What does a binder find when it meets this surface? The target is a DUF4232 domain-containing protein from Pseudonocardia, and the binder is a nanobody. Residues are numbered sequentially along each chain as shown.

Target sequence: MRARDGMAGPAGWMITVLCTAALTGCGLPTPAPPPAAARPDASAGQSGSAEPSAPPAGVQRCHTNQLSARLGPRTGTGGGQSWMPLAYTNTSAQTCLLRGVPGVDLHGPNDPNGPVYSLRRQRTGQQDVVLSPGSSGSARLVVRSDTEGSVGSGGSTNWLPTQLVTIPPDETSPLTVAWPTKLTVSRQDEATHPGSWVESVTPG

Starting nanobody: EVKLVESGGGLVQPGGSLRLSCAASGSISRFFQMGWYRQTPGKQRDLVADILDSGSTNYGDSVKGRFTISRDNTKNTVYLQMNSLKPEDTAVYYCYGDKRLSPEYWGQGTQVTVSS

A model of the two together, with the target as the first chain:
Amino acid sequence: MRARDGMAGPAGWMITVLCTAALTGCGLPTPAPPPAAARPDASAGQSGSAEPSAPPAGVQRCHTNQLSARLGPRTGTGGGQSWMPLAYTNTSAQTCLLRGVPGVDLHGPNDPNGPVYSLRRQRTGQQDVVLSPGSSGSARLVVRSDTEGSVGSGGSTNWLPTQLVTIPPDETSPLTVAWPTKLTVSRQDEATHPGSWVESVTPG
Amino acid sequence: EVKLVESGGGLVQPGGSLRLSCAASGSISRFFQMGWYRQTPGKQRDLVADILDSGSTNYGDSVKGRFTISRDNTKNTVYLQMNSLKPEDTAVYYCYGDKRLSPEYWGQGTQVTVSS
Repeated sequence: MRARDGMAGPAGWMITVLCTAALTGCGLPTPAPPPAAARPDASAGQSGSAEPSAPPAGVQRCHTNQLSARLGPRTGTGGGQSWMPLAYTNTSAQTCLLRGVPGVDLHGPNDPNGPVYSLRRQRTGQQDVVLSPGSSGSARLVVRSDTEGSVGSGGSTNWLPTQLVTIPPDETSPLTVAWPTKLTVSRQDEATHPGSWVESVTPG
Repeated sequence: EVKLVESGGGLVQPGGSLRLSCAASGSISRFFQMGWYRQTPGKQRDLVADILDSGSTNYGDSVKGRFTISRDNTKNTVYLQMNSLKPEDTAVYYCYGDKRLSPEYWGQGTQVTVSS
């Protein structure tokens, strides 16, 4: 059982699936694969690998030049951890599809681990997010900030990024987003389970 | 064009061992994150193990202590040493990787069958 995801996000989803008996269930098991749907890559139309499910017929993937990106409001989850939506808005006149996990690098001042912190991707399912012009989809961005007395990889403390650089799913060209003022990020470059990551895109 | 190619799958008796390899081709830069997922028919892919370029590892609960992931950063290759294999380890094993600010890459999969 992967009860130690360390991911404090609201896991209410798991309860709705297992309402067959009103037993004294300790936490319901995480439905084993939050990484929904995995498939041979041979079906992809893009370079690299395809997800297991096929995209909706006739809808092209969103390309970076059709999107703008921004960070939405931050929600604390305790223990120095919080999350924000990394929202992509379709600024083009054509409907397009987002699907998968974006890439995210945080850029900031010099640090023992270097000025760039790459966030691991954490697949939380597979969902096709169809964006009409002006619509948005987002990836949940989870961030661990320094707490008093904590020390990151290589002795890092109080690292304050200045910008987020993101690649939309299946793209190679990036978008840049200003980082919130005073939001530090713990450098966990060597951690087995870093407290910062980016998740699969969902509607909204 | 980056391609991930798995090898080392096959049929093995319970309690046996296999070593999977996955080599990247068409790339001159190091993968940030590499790993293995597995899938049985009718189910979604489950994490088996992953490893960052730093050497940090992560394992699925059902394989911890039996499987060991490692990587050779100079060859962009990831390995999975699978010991004490059980029938429930039977699955298609997929190699996974990403580079900094890149698409996710997946291999074609290699079958592992543990027959009693």

Every structure here, and every verdict on binding, comes from a computer model's prediction and not from an experiment.

How does the starting design sit? Its CDR3 does most of the work. Leu101 nestles against a strand patch on the target: Gly103, Val104, Asp105, Val165, Thr166 and Ile167. Nearby, binder Asp98 forms a salt bridge with target Arg121, Pro103 rests on Asp170 and Thr172, and Arg100 hydrogen-bonds to Ser118. From CDR1, Phe32 covers Ser118 and Leu119; from CDR2, Asp50 forms a salt bridge with Arg120. So the binder faces a greasy patch bordered by arginines, with acidic residues close by.

## D98H + P103G

What if two CDR3 residues change together, the acid facing Arg121 becoming histidine and the proline beside Asp170 becoming glycine? This candidate is a poorer predicted binder than the starting design, which remains the best design so far. His98 still touches Arg121 but loses the salt bridge. Gly103 gives up the contacts with Asp170 and Thr172, gaining only a backbone hydrogen bond with Glu171. Glycine has no side chain to offer, which may be part of the cost, but the pair cannot be separated.

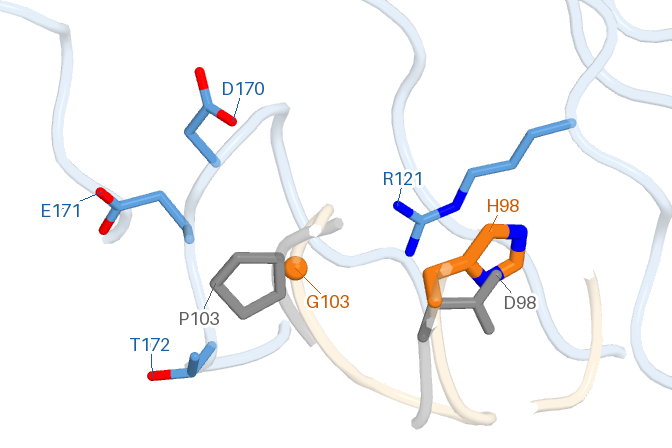
Close-up of D98H and P103G near target Arg121, Asp170, Glu171 and Thr172, with the old side chains gray, the new ones orange and the target's residues blue. Only one of the repeated predictions is pictured each time, with dashes for its possible hydrogen bonds; the text follows the consensus of the predictions, so the two can differ.

## F32H + S102N

Could CDR1 Phe32 become histidine while CDR3 Ser102 becomes asparagine? Predicted affinity decreases, and neither substitution is kept. Phe32 had covered target Ser118 and Leu119, while Ser102 had used its backbone to hydrogen-bond with Arg121. The model places neither new residue reliably, so the contacts cannot settle the cause. Histidine is more polar than phenylalanine, perhaps a weaker match for Leu119.

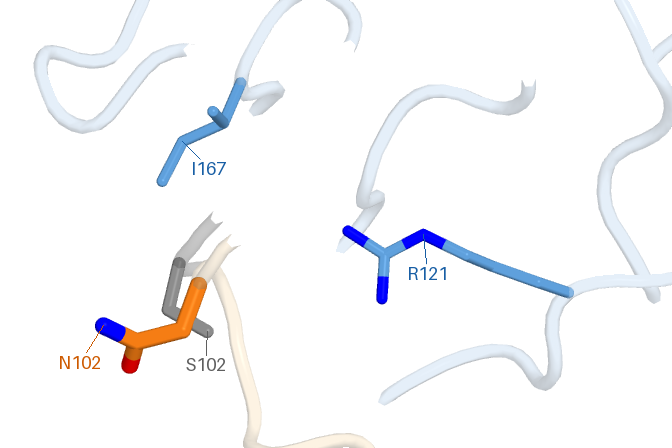
Close-up of S102N near target Arg121 and Ile167.

## L101D + Y105T

What does the strand patch make of an aspartate at position 101, with CDR3 Tyr105 also changed to threonine? This is a far poorer predicted binder, and the starting design stays in place. Leu101 had touched six target residues, Val104, Val165 and Ile167 among them; Asp101 has no dependable placement. Tyr105 had no steady contact to lose. A charged side chain probably suits this largely nonpolar patch badly, though the two substitutions were made together.

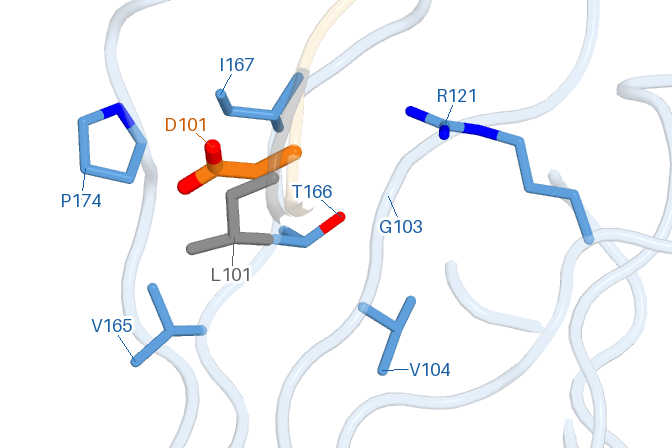
Close-up of L101D, laid onto the earlier design's pose, near target Gly103, Val104, Arg121, Val165, Thr166, Ile167 and Pro174.

## P103R

Suppose Pro103, at the CDR3 position beside target Asp170 and Thr172, becomes arginine and nothing else changes. What then? Predicted affinity increases greatly, and P103R is carried forward in the best design so far. Arg103 keeps its contact with Asp170 but leaves Thr172. The pose shifts, and binder Glu104 now hydrogen-bonds to the backbone of Val101. A positive charge near acidic Asp170 is a likely help, although the model shows contact there, not a salt bridge.

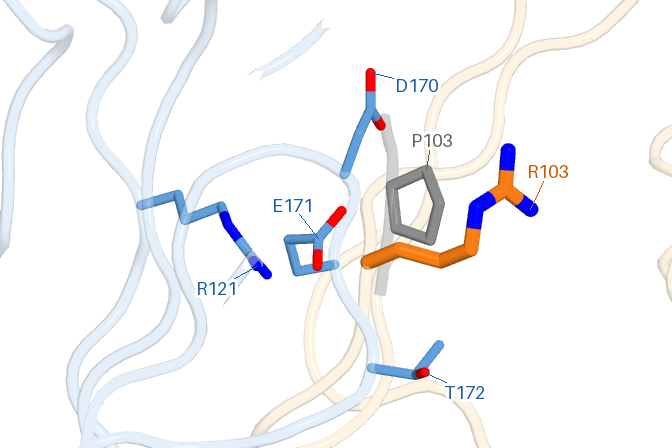
Close-up of P103R near target Arg121, Asp170, Glu171 and Thr172.

## E104D

Next door, CDR3 Glu104 bridges to target Arg123, touches Val101 and Arg121, and hydrogen-bonds to the backbone of Val101. Would aspartate, with the same charge on a shorter side chain, do as well? The candidate is a far poorer predicted binder, so glutamate stays. Asp104 is not placed with confidence, and the contacts leave the reason open. Keeping the charge is evidently not enough in this design.

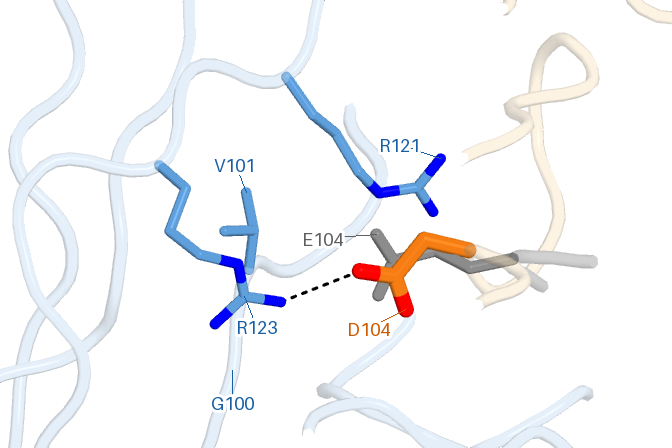
Close-up of E104D near target Gly100, Val101, Arg121 and Arg123.

## N58I + L101M

What if CDR2 Asn58, which only grazes target Arg120 and Gln122, becomes isoleucine, while Leu101 becomes methionine? This is a better predicted binder, and both substitutions join the best design so far. Ile58 now rests firmly against Arg120 and Gln122. Met101 keeps the patch contacts and adds Gly103, and after a shift in pose the backbone of Ser56 hydrogen-bonds to Arg120. More nonpolar contact is a plausible reason, but neither substitution can claim the gain alone.

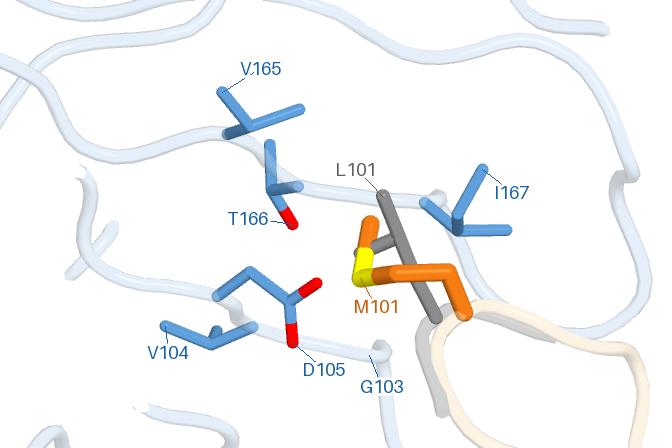
Close-up of L101M near target Gly103, Val104, Asp105, Val165, Thr166 and Ile167.

## K99L + M101L

Can position 101 return to leucine if CDR3 Lys99, lightly touching target Arg121, becomes leucine too? Predicted affinity decreases sharply, and the best design so far is unchanged. Yet Leu101 reaches the same six target residues as Met101. Leu99 has no steady contact, but Lys99 had little to lose. The contacts do not account for so large a drop.

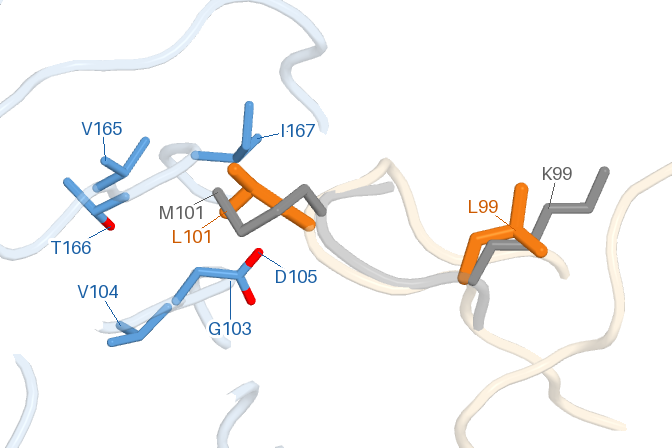
Close-up of K99L and M101L near target Gly103, Val104, Asp105, Val165, Thr166 and Ile167.

## M101L + E104D

And if leucine at 101 is paired with aspartate at 104? Again the result is a far poorer predicted binder, and neither substitution is adopted. Leu101 loses Thr166 but keeps the rest of the patch. Asp104 forms salt bridges with both Arg121 and Arg123, where Glu104 had bridged only Arg123, but it gives up the hydrogen bond to the backbone of Val101. Which change matters more? This pair cannot say.

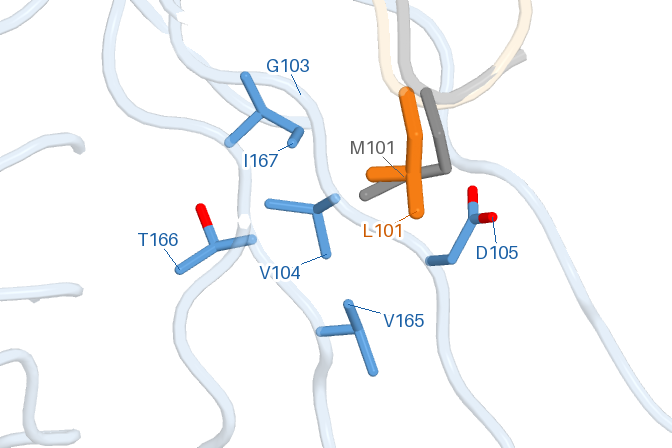
Close-up of M101L near target Gly103, Val104, Asp105, Val165, Thr166 and Ile167.

## E104D by itself

So what does aspartate at 104 do with Met101 left alone? The candidate is a far poorer predicted binder, and Glu104 remains. This substitution is therefore enough to cause a large loss in this design. The contacts change as before: a second salt bridge, to Arg121, appears, and the Val101 hydrogen bond goes. Counting salt bridges would not have predicted the outcome.

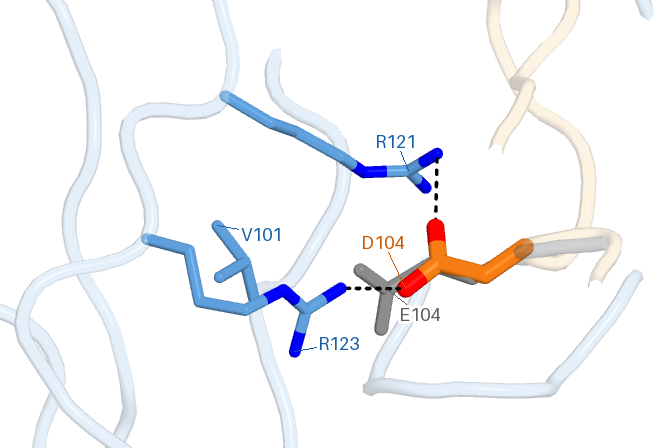
Close-up of E104D, with the old binder laid onto the new pose, near target Val101, Arg121 and Arg123.

## S56T

CDR2 Ser56 is small but busy: its backbone and side chain both hydrogen-bond to target Arg120, and its side chain also reaches the backbone of Thr192. Does threonine, which keeps the hydroxyl, serve as well? Predicted affinity falls steeply, and serine stays. Thr56 loses those hydrogen bonds and only grazes Glu190 and Thr192. As the pose shifts, Phe32 also loses Leu119 and Arg120. The likely problem is extra bulk in a tight place.

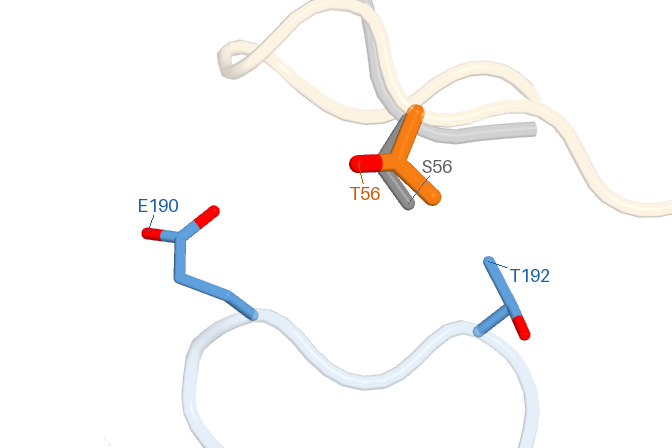
Close-up of S56T, with the old binder laid onto the new pose, near target Glu190 and Thr192.

## S56Y + S102N

Might a large aromatic residue at 56 pay its way, with asparagine at 102 alongside? This is a far poorer predicted binder; both serines are retained. Tyr56 spreads over Arg120, Thr192, His193 and Pro194 but loses the hydrogen bonds of Ser56. Asn102 keeps its backbone hydrogen bond to Arg121, while Asp50 loses its salt bridge with Arg120. The added contact may not repay the lost polar ones, though the substitutions are not tested apart.

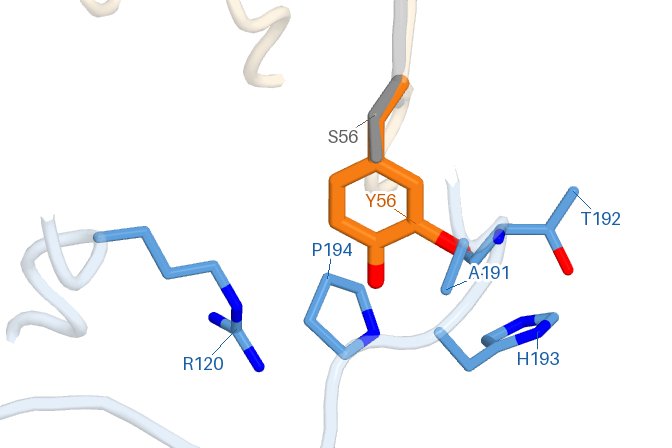
Close-up of S56Y, with the old binder laid onto the new pose, near target Arg120, Ala191, Thr192, His193 and Pro194.

## I58L

Does the shape of the nonpolar side chain at CDR2 position 58 matter, if isoleucine gives way to leucine? Hardly: predicted affinity is about the same, and Ile58 stays in the best design so far. Leu58 still rests on target Gln122 but no longer on Arg120. The two side chains are similar in size and greasiness, which probably explains the small effect.

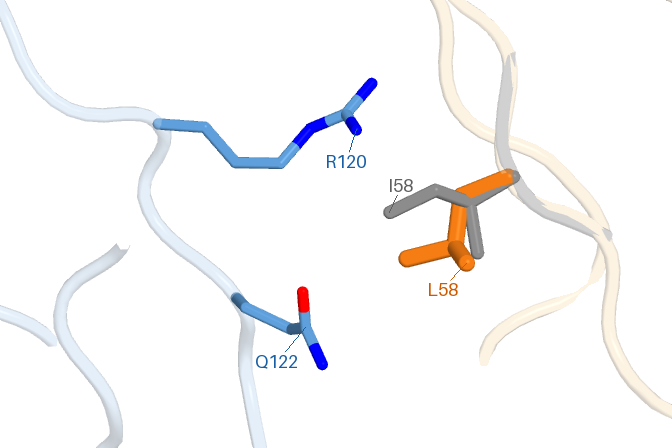
Close-up of I58L, with the old binder laid onto the new pose, near target Arg120 and Gln122.

## F32E + S56Y

What if CDR1 Phe32, now touching Ser118, Leu119 and Arg120, becomes glutamate while Ser56 becomes tyrosine? The candidate is a far poorer predicted binder and is set aside. Glu32 makes no steady contact. Tyr56 gains His193, including a hydrogen bond, but loses those to Arg120 and Thr192, and Asp50 again loses its salt bridge. A charged residue is probably a poor stand-in for phenylalanine beside Leu119, but the loss belongs to the pair.

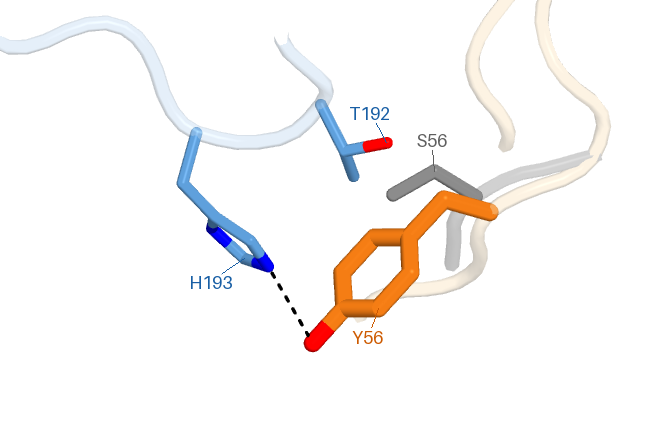
Close-up of S56Y, with the old binder laid onto the new pose, near target Thr192 and His193.

## D98N + E104D

Both CDR3 acids near Arg121 now change: Asp98 becomes asparagine and Glu104 becomes aspartate. How does the pair fare? It is a better predicted binder, and both substitutions enter the best design so far. Asn98 still touches Arg121 without a salt bridge, while Asp104 bridges Arg121 and Arg123. Perhaps one acid near Arg121 is enough once Asp104 is there. Yet Asp104 showed the same bridges when it failed beside Asp98, so the contacts alone do not explain the reversal.

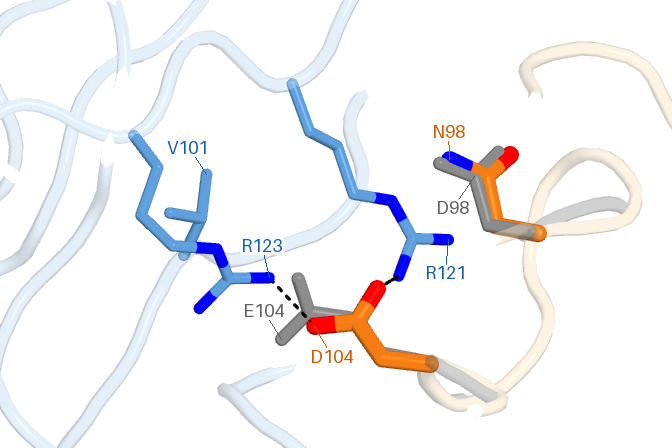
Close-up of D98N and E104D, with the old binder laid onto the new pose, near target Val101, Arg121 and Arg123.

## Y96W + S102E

Finally, can CDR3 take tryptophan for Tyr96 and glutamate for Ser102? Predicted affinity decreases, so neither is kept. Trp96 grazes Arg121 and Arg123 just as Tyr96 did, and Glu102 keeps the backbone hydrogen bond to Arg121. Lys99 even gains one of its own. Nothing in these contacts explains the loss.

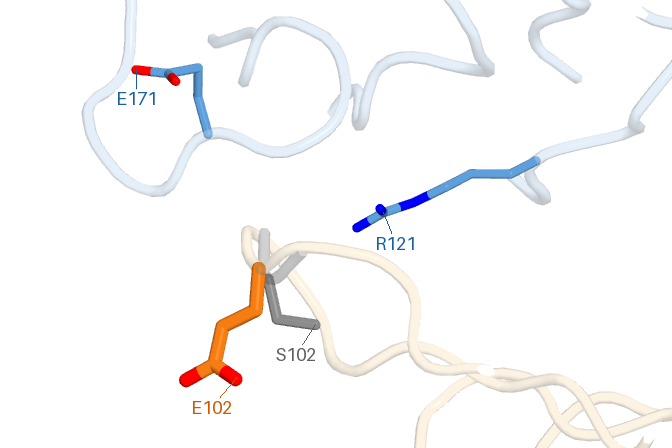
Close-up of S102E near target Arg121 and Glu171.

The overall best design therefore carries N58I, D98N, L101M, P103R and E104D, and it is a far better predicted binder than the starting nanobody.

Final design: EVKLVESGGGLVQPGGSLRLSCAASGSISRFFQMGWYRQTPGKQRDLVADILDSGSTIYGDSVKGRFTISRDNTKNTVYLQMNSLKPEDTAVYYCYGNKRMSRDYWGQGTQVTVSS

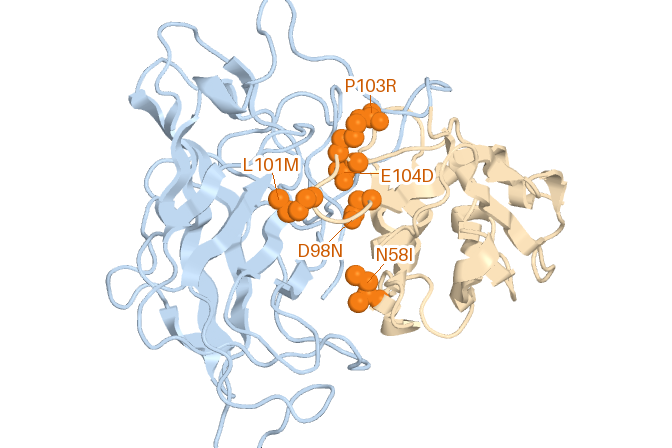
The whole final complex, with the target pale blue, the binder pale orange and the side chains that differ from the start shown as orange spheres.

## What this target wants from a binder

Which positions carry the interface? The predictions favor a nonpolar side chain at 101, against the target's Val104, Val165 and Ile167. Leucine and methionine both fit there, though they are never compared alone; aspartate is best avoided. At 103, arginine beside Asp170 has the clearest support, since P103R wins by itself.

Position 56 favors serine: threonine alone is costly, and tyrosine fails in both pairs that include it. Position 58 accepts isoleucine or leucine almost equally. At 32, phenylalanine looks the safest choice beside Leu119, since histidine and glutamate both appear in poorer candidates, though never alone.

The arginines at 120, 121 and 123 favor acidic partners, but placement matters. Asp50 bridges Arg120 in the final design. Aspartate at 104 is predicted to help only alongside Asn98; beside Asp98, glutamate is favored. These two positions are best chosen together. Ser102 is worth leaving alone, with the caution that its replacements were tested only in company.